Client: I am looking at a nanobody designed against the YfcL protein from Alteromonadaceae.

The target sequence is: MTEQQFIAYIEEIEQHFHQTVAEGSEQELFVSSYLNGHFDLMVSRALNLGIYSTEALDKAVRESLQQAFDNKELEPDDQQQVIRLWQRLNP

The starting nanobody is: EVQLVESGGGLVQPGGSLTLSCAASGFLSQFLLVAWYRQAPGKKRELVAYITSVDILYYMKSVKGRFTISRDNAKNSVYLQMNSLRAEDTAVYYCAAPHRRTSELYWGQGTLVTVSS

In silico complex, binder last:
Amino acid sequence: MTEQQFIAYIEEIEQHFHQTVAEGSEQELFVSSYLNGHFDLMVSRALNLGIYSTEALDKAVRESLQQAFDNKELEPDDQQQVIRLWQRLNP
Amino acid sequence: EVQLVESGGGLVQPGGSLTLSCAASGFLSQFLLVAWYRQAPGKKRELVAYITSVDILYYMKSVKGRFTISRDNAKNSVYLQMNSLRAEDTAVYYCAAPHRRTSELYWGQGTLVTVSS
């Protein structure tokens, strides 16, 4: 896809993060904010490398999350909520 | 025990400036982000701006270009620089931060900003 199409895709996902910070419950904010950090890092990397692929971004985000989960940063239930949120935002 | 303390509120004329501070009792790295909210009398609390742990910023449309959020990790503080203040910016301003490992959301007590001639 073009750089402009990729940026539009990113901005739509960012809108969901903003909405959760504005109106979400404590648990929703926690889960969304956790995912947001990983997403933003992978987007920055993709833009720096000129990789405008939603499939590549999805892989990068899932790998980044898995590395954090392997370091036991989150309880298993919270891990599942983060993964389910990513699936909802990136069908 | 984690605490957030806001400061810097006060009375200012339209077009004036204020800097709000949100000081954490521990390292800011314990939080996923730090957000500023505001609540005017009789109105719903609204998000103003936030800064993530990797310095990604968000501003609500009505404050973009006038407000700047920043972080100083050495002082464990987040700042909201408010310029070109308007009467509609009058509110109690709160900082809040979700903890990076739990679902706990920490709130400050609030600081009042009044924009009036």

How does it sit?

Consultant: It lies against a helical surface. None of these binders has been made or assayed, so every structure and outcome here is computed. Numbering runs sequentially along each chain, with no antibody scheme.

In the binder's CDR1, Leu32 rests against target Phe30, Ser33 and Tyr34, and Leu33 also meets that serine. In CDR2, Tyr50 hydrogen-bonds to target His18 and lies against it and Val21, while binder Tyr58 touches His18 and binder Ile56 touches target Asp40. From CDR3, Pro98 meets target Leu29, Ser103 meets target Phe30, and Leu105 meets target Glu26 and Leu29. Framework Tyr37 hydrogen-bonds to the backbone of target Val21, and framework Leu47 covers target Val21 and Ala22.

Client: Each round edits the incumbent, the best binder so far. What does Leu32→Asp do?

Consultant: It is predicted to be very harmful. Leucine lies against target Phe30, Ser33 and Tyr34, whereas the aspartate variant has no reliable bound arrangement. A charged group probably suits that largely aromatic patch poorly.

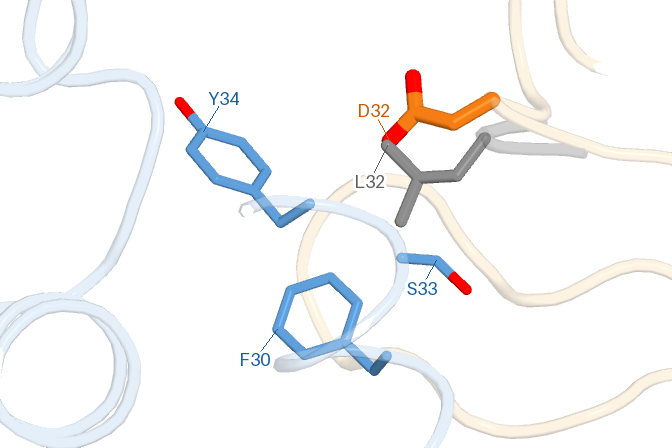
Binder Leu32→Asp is overlaid on the earlier pose, with the old side chain gray, the new one orange, and target Phe30, Ser33 and Tyr34 blue. In every panel, a dashed line is a polar contact in that particular model; a bond that most other predictions lack is treated as absent in the text.

Client: How about Glu104→Arg in CDR3?

Consultant: Predicted binding is stronger, and this becomes the incumbent. Neither residue holds a steady target contact in this comparison, so contacts don't explain the gain. Reversing the charge may help near the target's acidic Glu26.

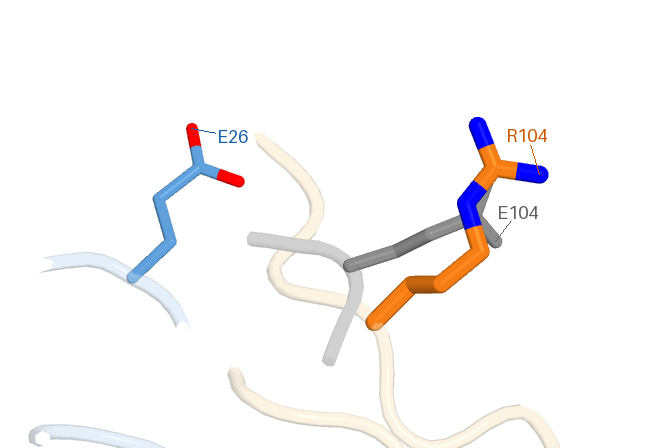
Binder Glu104→Arg is shown with target Glu26.

Client: And Ser103→Met, next door?

Consultant: That is predicted to be harmful, so serine stays. Methionine keeps serine's contact with target Phe30 and also reaches target Leu74. Touching more surface isn't enough, perhaps because this position prefers a polar group.

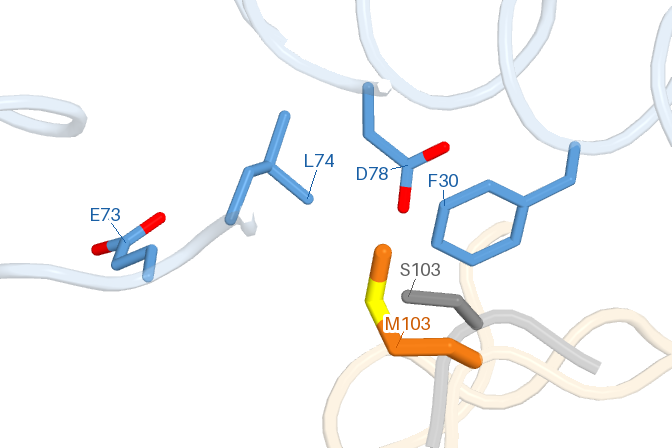
Binder Ser103→Met appears with target Phe30, Glu73, Leu74 and Asp78.

Client: What happens with Ile56→Thr in CDR2?

Consultant: The edit is predicted to be helpful and joins Arg104 in the incumbent. Isoleucine merely rests against target Asp40, while threonine keeps that contact and adds a hydrogen bond. A hydroxyl is a better partner for a carboxylate than a hydrocarbon is, which likely explains the gain. The backbone of binder Leu105 also acquires a hydrogen bond to target Glu26.

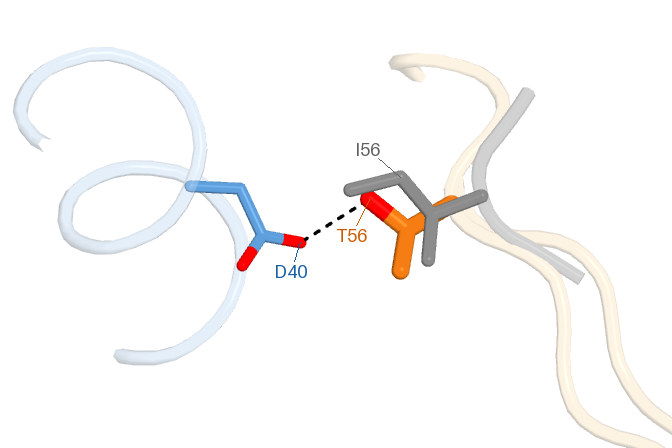
Binder Ile56→Thr is shown beside target Asp40.

Client: What about Tyr50→Thr?

Consultant: Predicted binding is much weaker. Tyrosine hydrogen-bonds to target His18 and presses against both His18 and Val21; with threonine, no convincing complex emerges. Threonine has a hydroxyl too, but presumably lacks the reach and the broad ring surface.

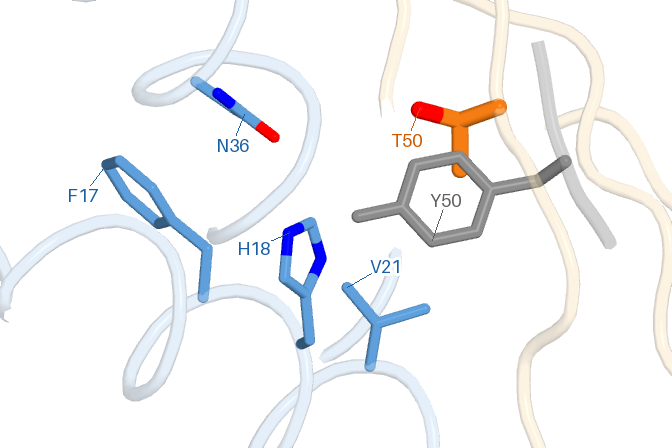
Binder Tyr50→Thr appears among target Phe17, His18, Val21 and Asn36.

Client: How does Pro98→Leu fare in CDR3?

Consultant: It is predicted to be very harmful. In the incumbent, proline only grazes target Leu29, Phe30 and Ser33. Leucine sits more firmly on the first two, but binder Leu33 loses its contact with target Ser33. Proline restricts the backbone, so its value may lie in shaping the loop.

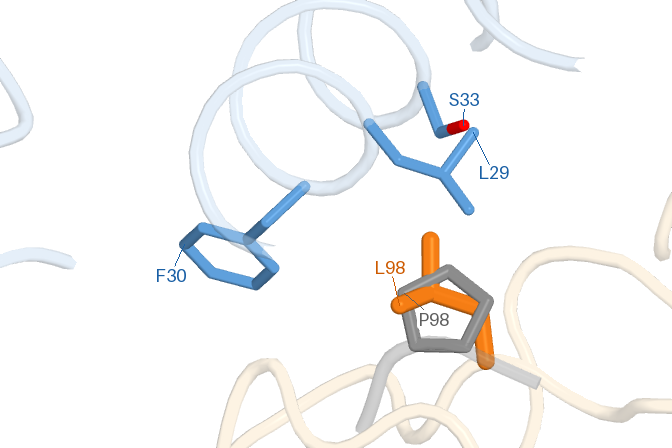
Binder Pro98→Leu is drawn with target Leu29, Phe30 and Ser33.

Client: And Arg100→Ser, in the same loop?

Consultant: Predicted binding is weaker. Arginine just brushes target Phe30, and serine brushes target Phe30 and Glu73, while binder Pro98 settles against Phe30. Those contacts offer no clear reason, though losing a positive charge near an acidic surface could matter.

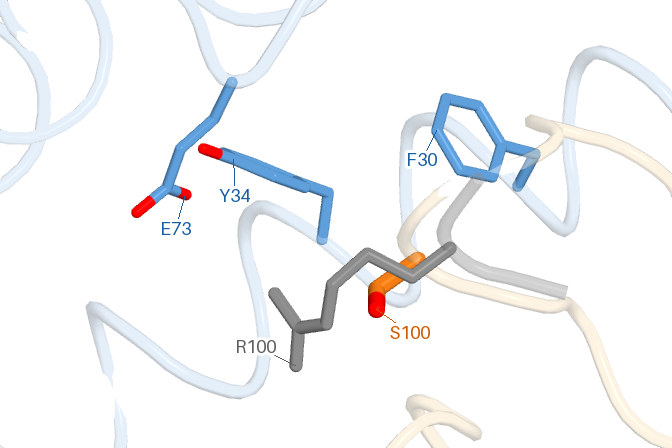
Binder Arg100→Ser appears with target Phe30, Tyr34 and Glu73.

Client: What does the round with Thr56→Tyr give?

Consultant: Weaker predicted binding, so threonine stays. Tyrosine gives up the contact and hydrogen bond with target Asp40, instead touching target Glu14 and His18 and hydrogen-bonding to the histidine. The new partners apparently don't make up for the old one.

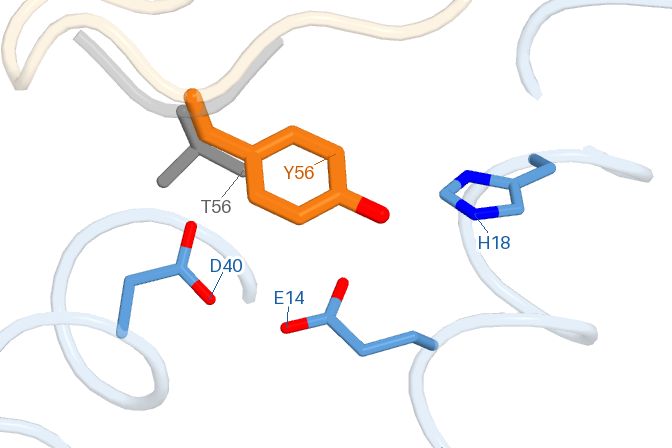
Binder Thr56→Tyr is shown with target Glu14, His18 and Asp40.

Client: How about Tyr50→Gly?

Consultant: This is predicted to be very harmful. Glycine has no side chain to replace tyrosine's contacts with target His18 and Val21, and the binder can't be placed with confidence. Added backbone flexibility may compound the loss.

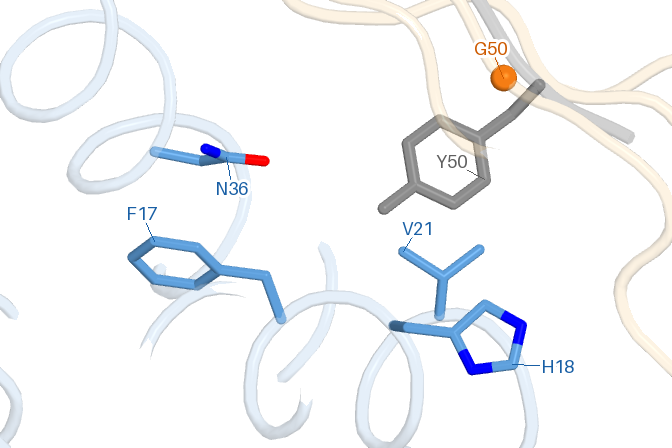
Binder Tyr50→Gly is drawn with target Phe17, His18, Val21 and Asn36.

Client: And Tyr50→Leu?

Consultant: Predicted binding is again much weaker, with no dependable pose. Leucine offers nonpolar bulk but neither a ring nor a hydroxyl. Taken with threonine and glycine, it suggests that the surface at target His18 and Val21 favors tyrosine's long, flat shape.

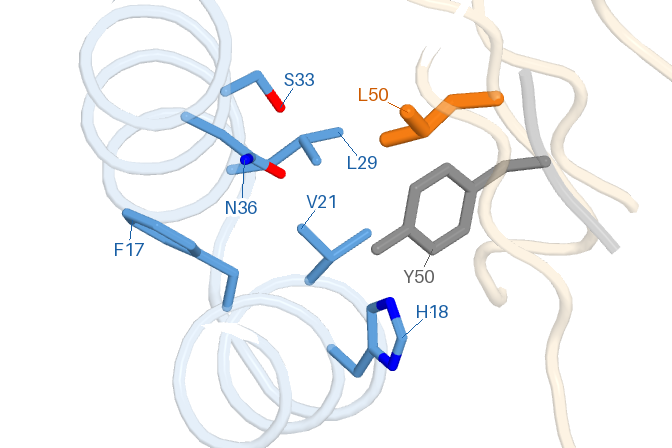
Binder Tyr50→Leu appears with nearby target residues, including His18 and Val21.

Client: What does Leu105→Tyr do in CDR3?

Consultant: It is predicted to be very harmful. Leucine fits against target Glu26 and Leu29, with its backbone hydrogen-bonded to Glu26. The tyrosine variant has no trustworthy placement, possibly because a rigid ring can't occupy the same space.

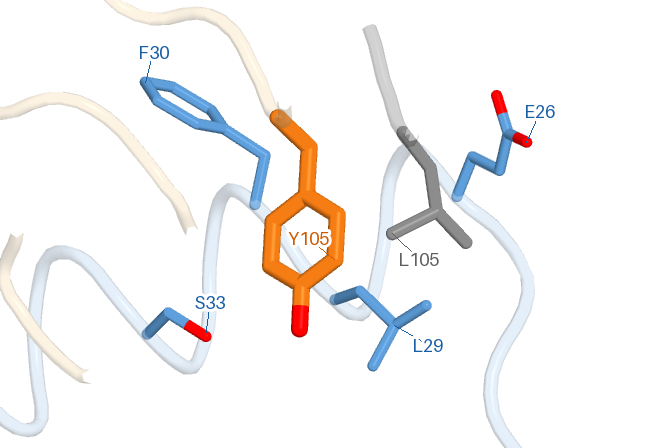
Binder Leu105→Tyr is shown with target Glu26, Leu29, Phe30 and Ser33.

Client: Where does Ser103→Leu come out?

Consultant: Predicted binding is far weaker. Both residues touch target Phe30, so the contacts leave the drop unexplained. As with methionine, a purely nonpolar side chain may be unwelcome near target Asp78.

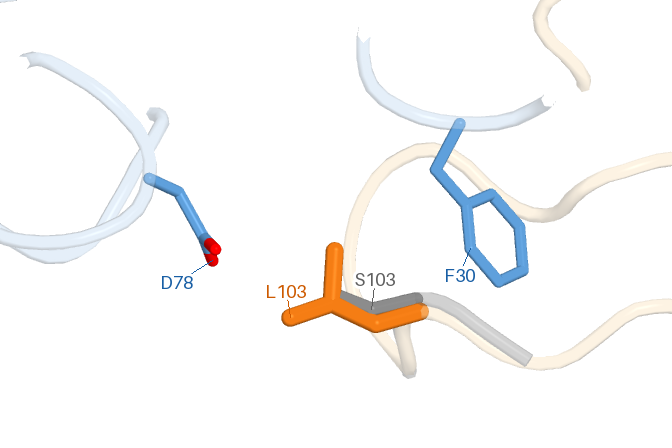
Binder Ser103→Leu is drawn with target Phe30 and Asp78.

Client: What about Ser103→Met again, now that the incumbent carries Thr56?

Consultant: On this background it is predicted to be very harmful. Methionine once more adds target Leu74 to the Phe30 contact, and binder Val54 now meets target Asp40. Neither addition rescues the edit.

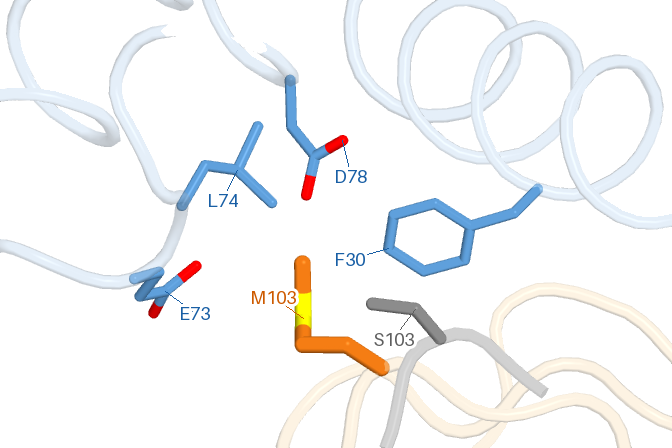
Binder Ser103→Met is shown among target Phe30, Glu73, Leu74 and Asp78.

Client: And Arg100→Thr?

Consultant: That makes predicted binding much weaker. Arginine's glancing contact with target Phe30 gives way to equally faint ones with target Phe30, Tyr34 and Leu74, and binder Leu105 loses its backbone hydrogen bond to target Glu26. Since serine also falls short, arginine may contribute indirectly, through charge or loop shape.

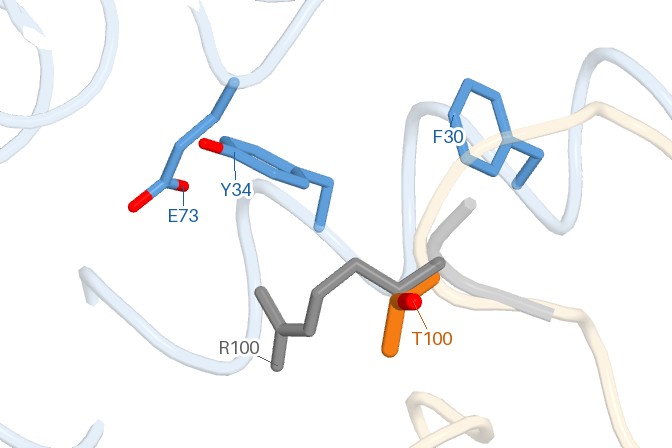
Binder Arg100→Thr appears with target Phe30, Tyr34 and Glu73.

Client: How does Arg104→Pro turn out?

Consultant: It is predicted to be very harmful. In the current incumbent, Arg104 does form a salt bridge with target Glu26, which proline hardly reaches. Losing that charge pair is a likely cause, and proline may also distort the backbone.

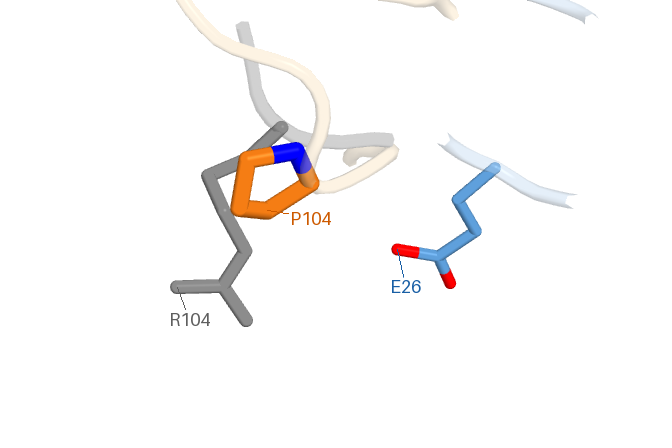
Binder Arg104→Pro is shown beside target Glu26.

Client: What happens with Leu105→Trp?

Consultant: Predicted binding is weaker. Tryptophan abandons leucine's hold on target Glu26, lies against target Val21 and Leu29, and hydrogen-bonds to target Ser33 and the Leu29 backbone.

The whole binder shifts. Its Leu32 trades target Phe30 and Tyr34 for Gly37, and its Leu33 leaves target Ser33. Its Ser103 picks up that serine and a hydrogen bond to the backbone of target Tyr34. The large ring seems to gain local contacts at the expense of CDR1's fit.

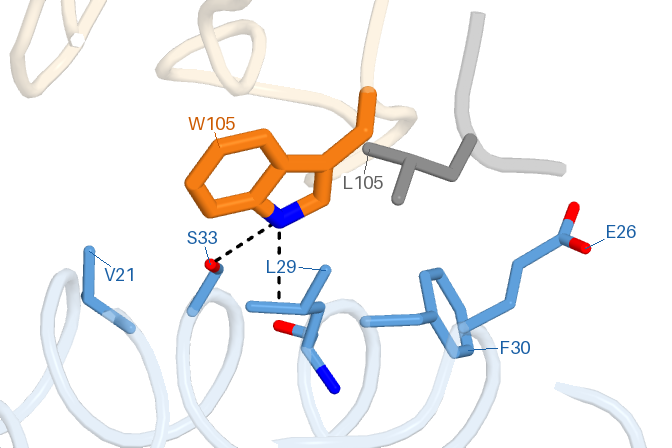
Binder Leu105→Trp appears with target Val21, Glu26, Leu29, Phe30 and Ser33.

Client: And Thr56→Leu?

Consultant: The edit is predicted to be harmful. Leucine still touches target Asp40 but can't supply threonine's hydrogen bond, which probably matters here as it does with isoleucine. Binder Pro98 gains contact with target Phe30, but binder Tyr50 no longer lies against target His18, and binder Leu105 loses its backbone bond to target Glu26.

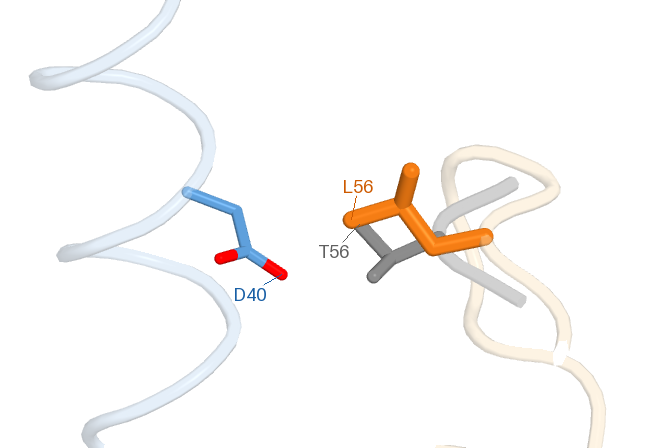
Binder Thr56→Leu is drawn beside target Asp40.

Client: What does Ser103→Lys do?

Consultant: Predicted binding is stronger, making this the incumbent. Lysine keeps the contact with target Phe30 and adds a salt bridge to target Asp78. Its charged tip, which methionine and leucine lack, is the likely advantage. Binder Tyr50 loses its hydrogen bond to target His18, suggesting that the tyrosine's packing matters more than that bond.

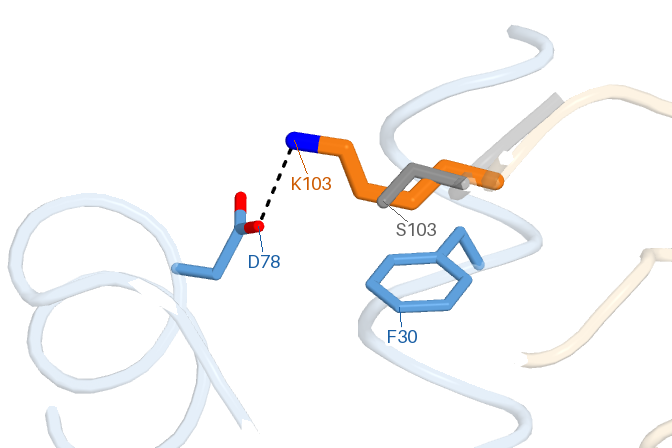
Binder Ser103→Lys is shown with target Phe30 and Asp78.

Client: Which design ranks highest overall?

Consultant: The one combining Ile56→Thr, Ser103→Lys and Glu104→Arg. Its predicted binding is much stronger than the starting design's, and its interface, where binder Val54 also touches target Leu41, is modelled with confidence.

Its sequence is: EVQLVESGGGLVQPGGSLTLSCAASGFLSQFLLVAWYRQAPGKKRELVAYITSVDTLYYMKSVKGRFTISRDNAKNSVYLQMNSLRAEDTAVYYCAAPHRRTKRLYWGQGTLVTVSS

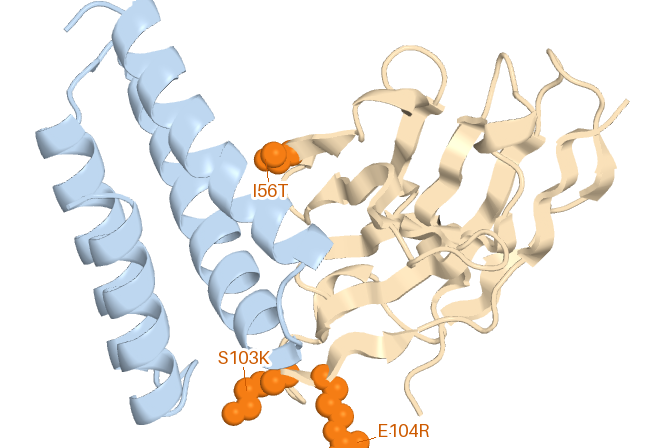
The final complex shows the target in pale blue and the binder in pale orange, with binder Thr56, Lys103 and Arg104 as orange spheres.

Client: So what does this target want from a binder?

Consultant: The predictions favor closely fitted packing, with polar partners for the target's acidic residues. The packing calls for binder Leu32 on target Phe30 and Tyr34, binder Tyr50 on target His18 and Val21, and binder Leu105 on target Glu26 and Leu29. Around these, the preferred binder residues are a small hydrogen-bond donor at 56 for target Asp40, lysine at 103 for target Asp78, and arginine at 104 near target Glu26. Binder Pro98 and Arg100 are worth keeping despite their modest contacts.

On the binder, the predictions argue against a negative charge at 32, smaller nonaromatic residues at 50, large rings at 105, and bulky nonpolar side chains at 56 or 103. They give little reward for extra contact unless it matches the local chemistry and preserves the rest of the fit.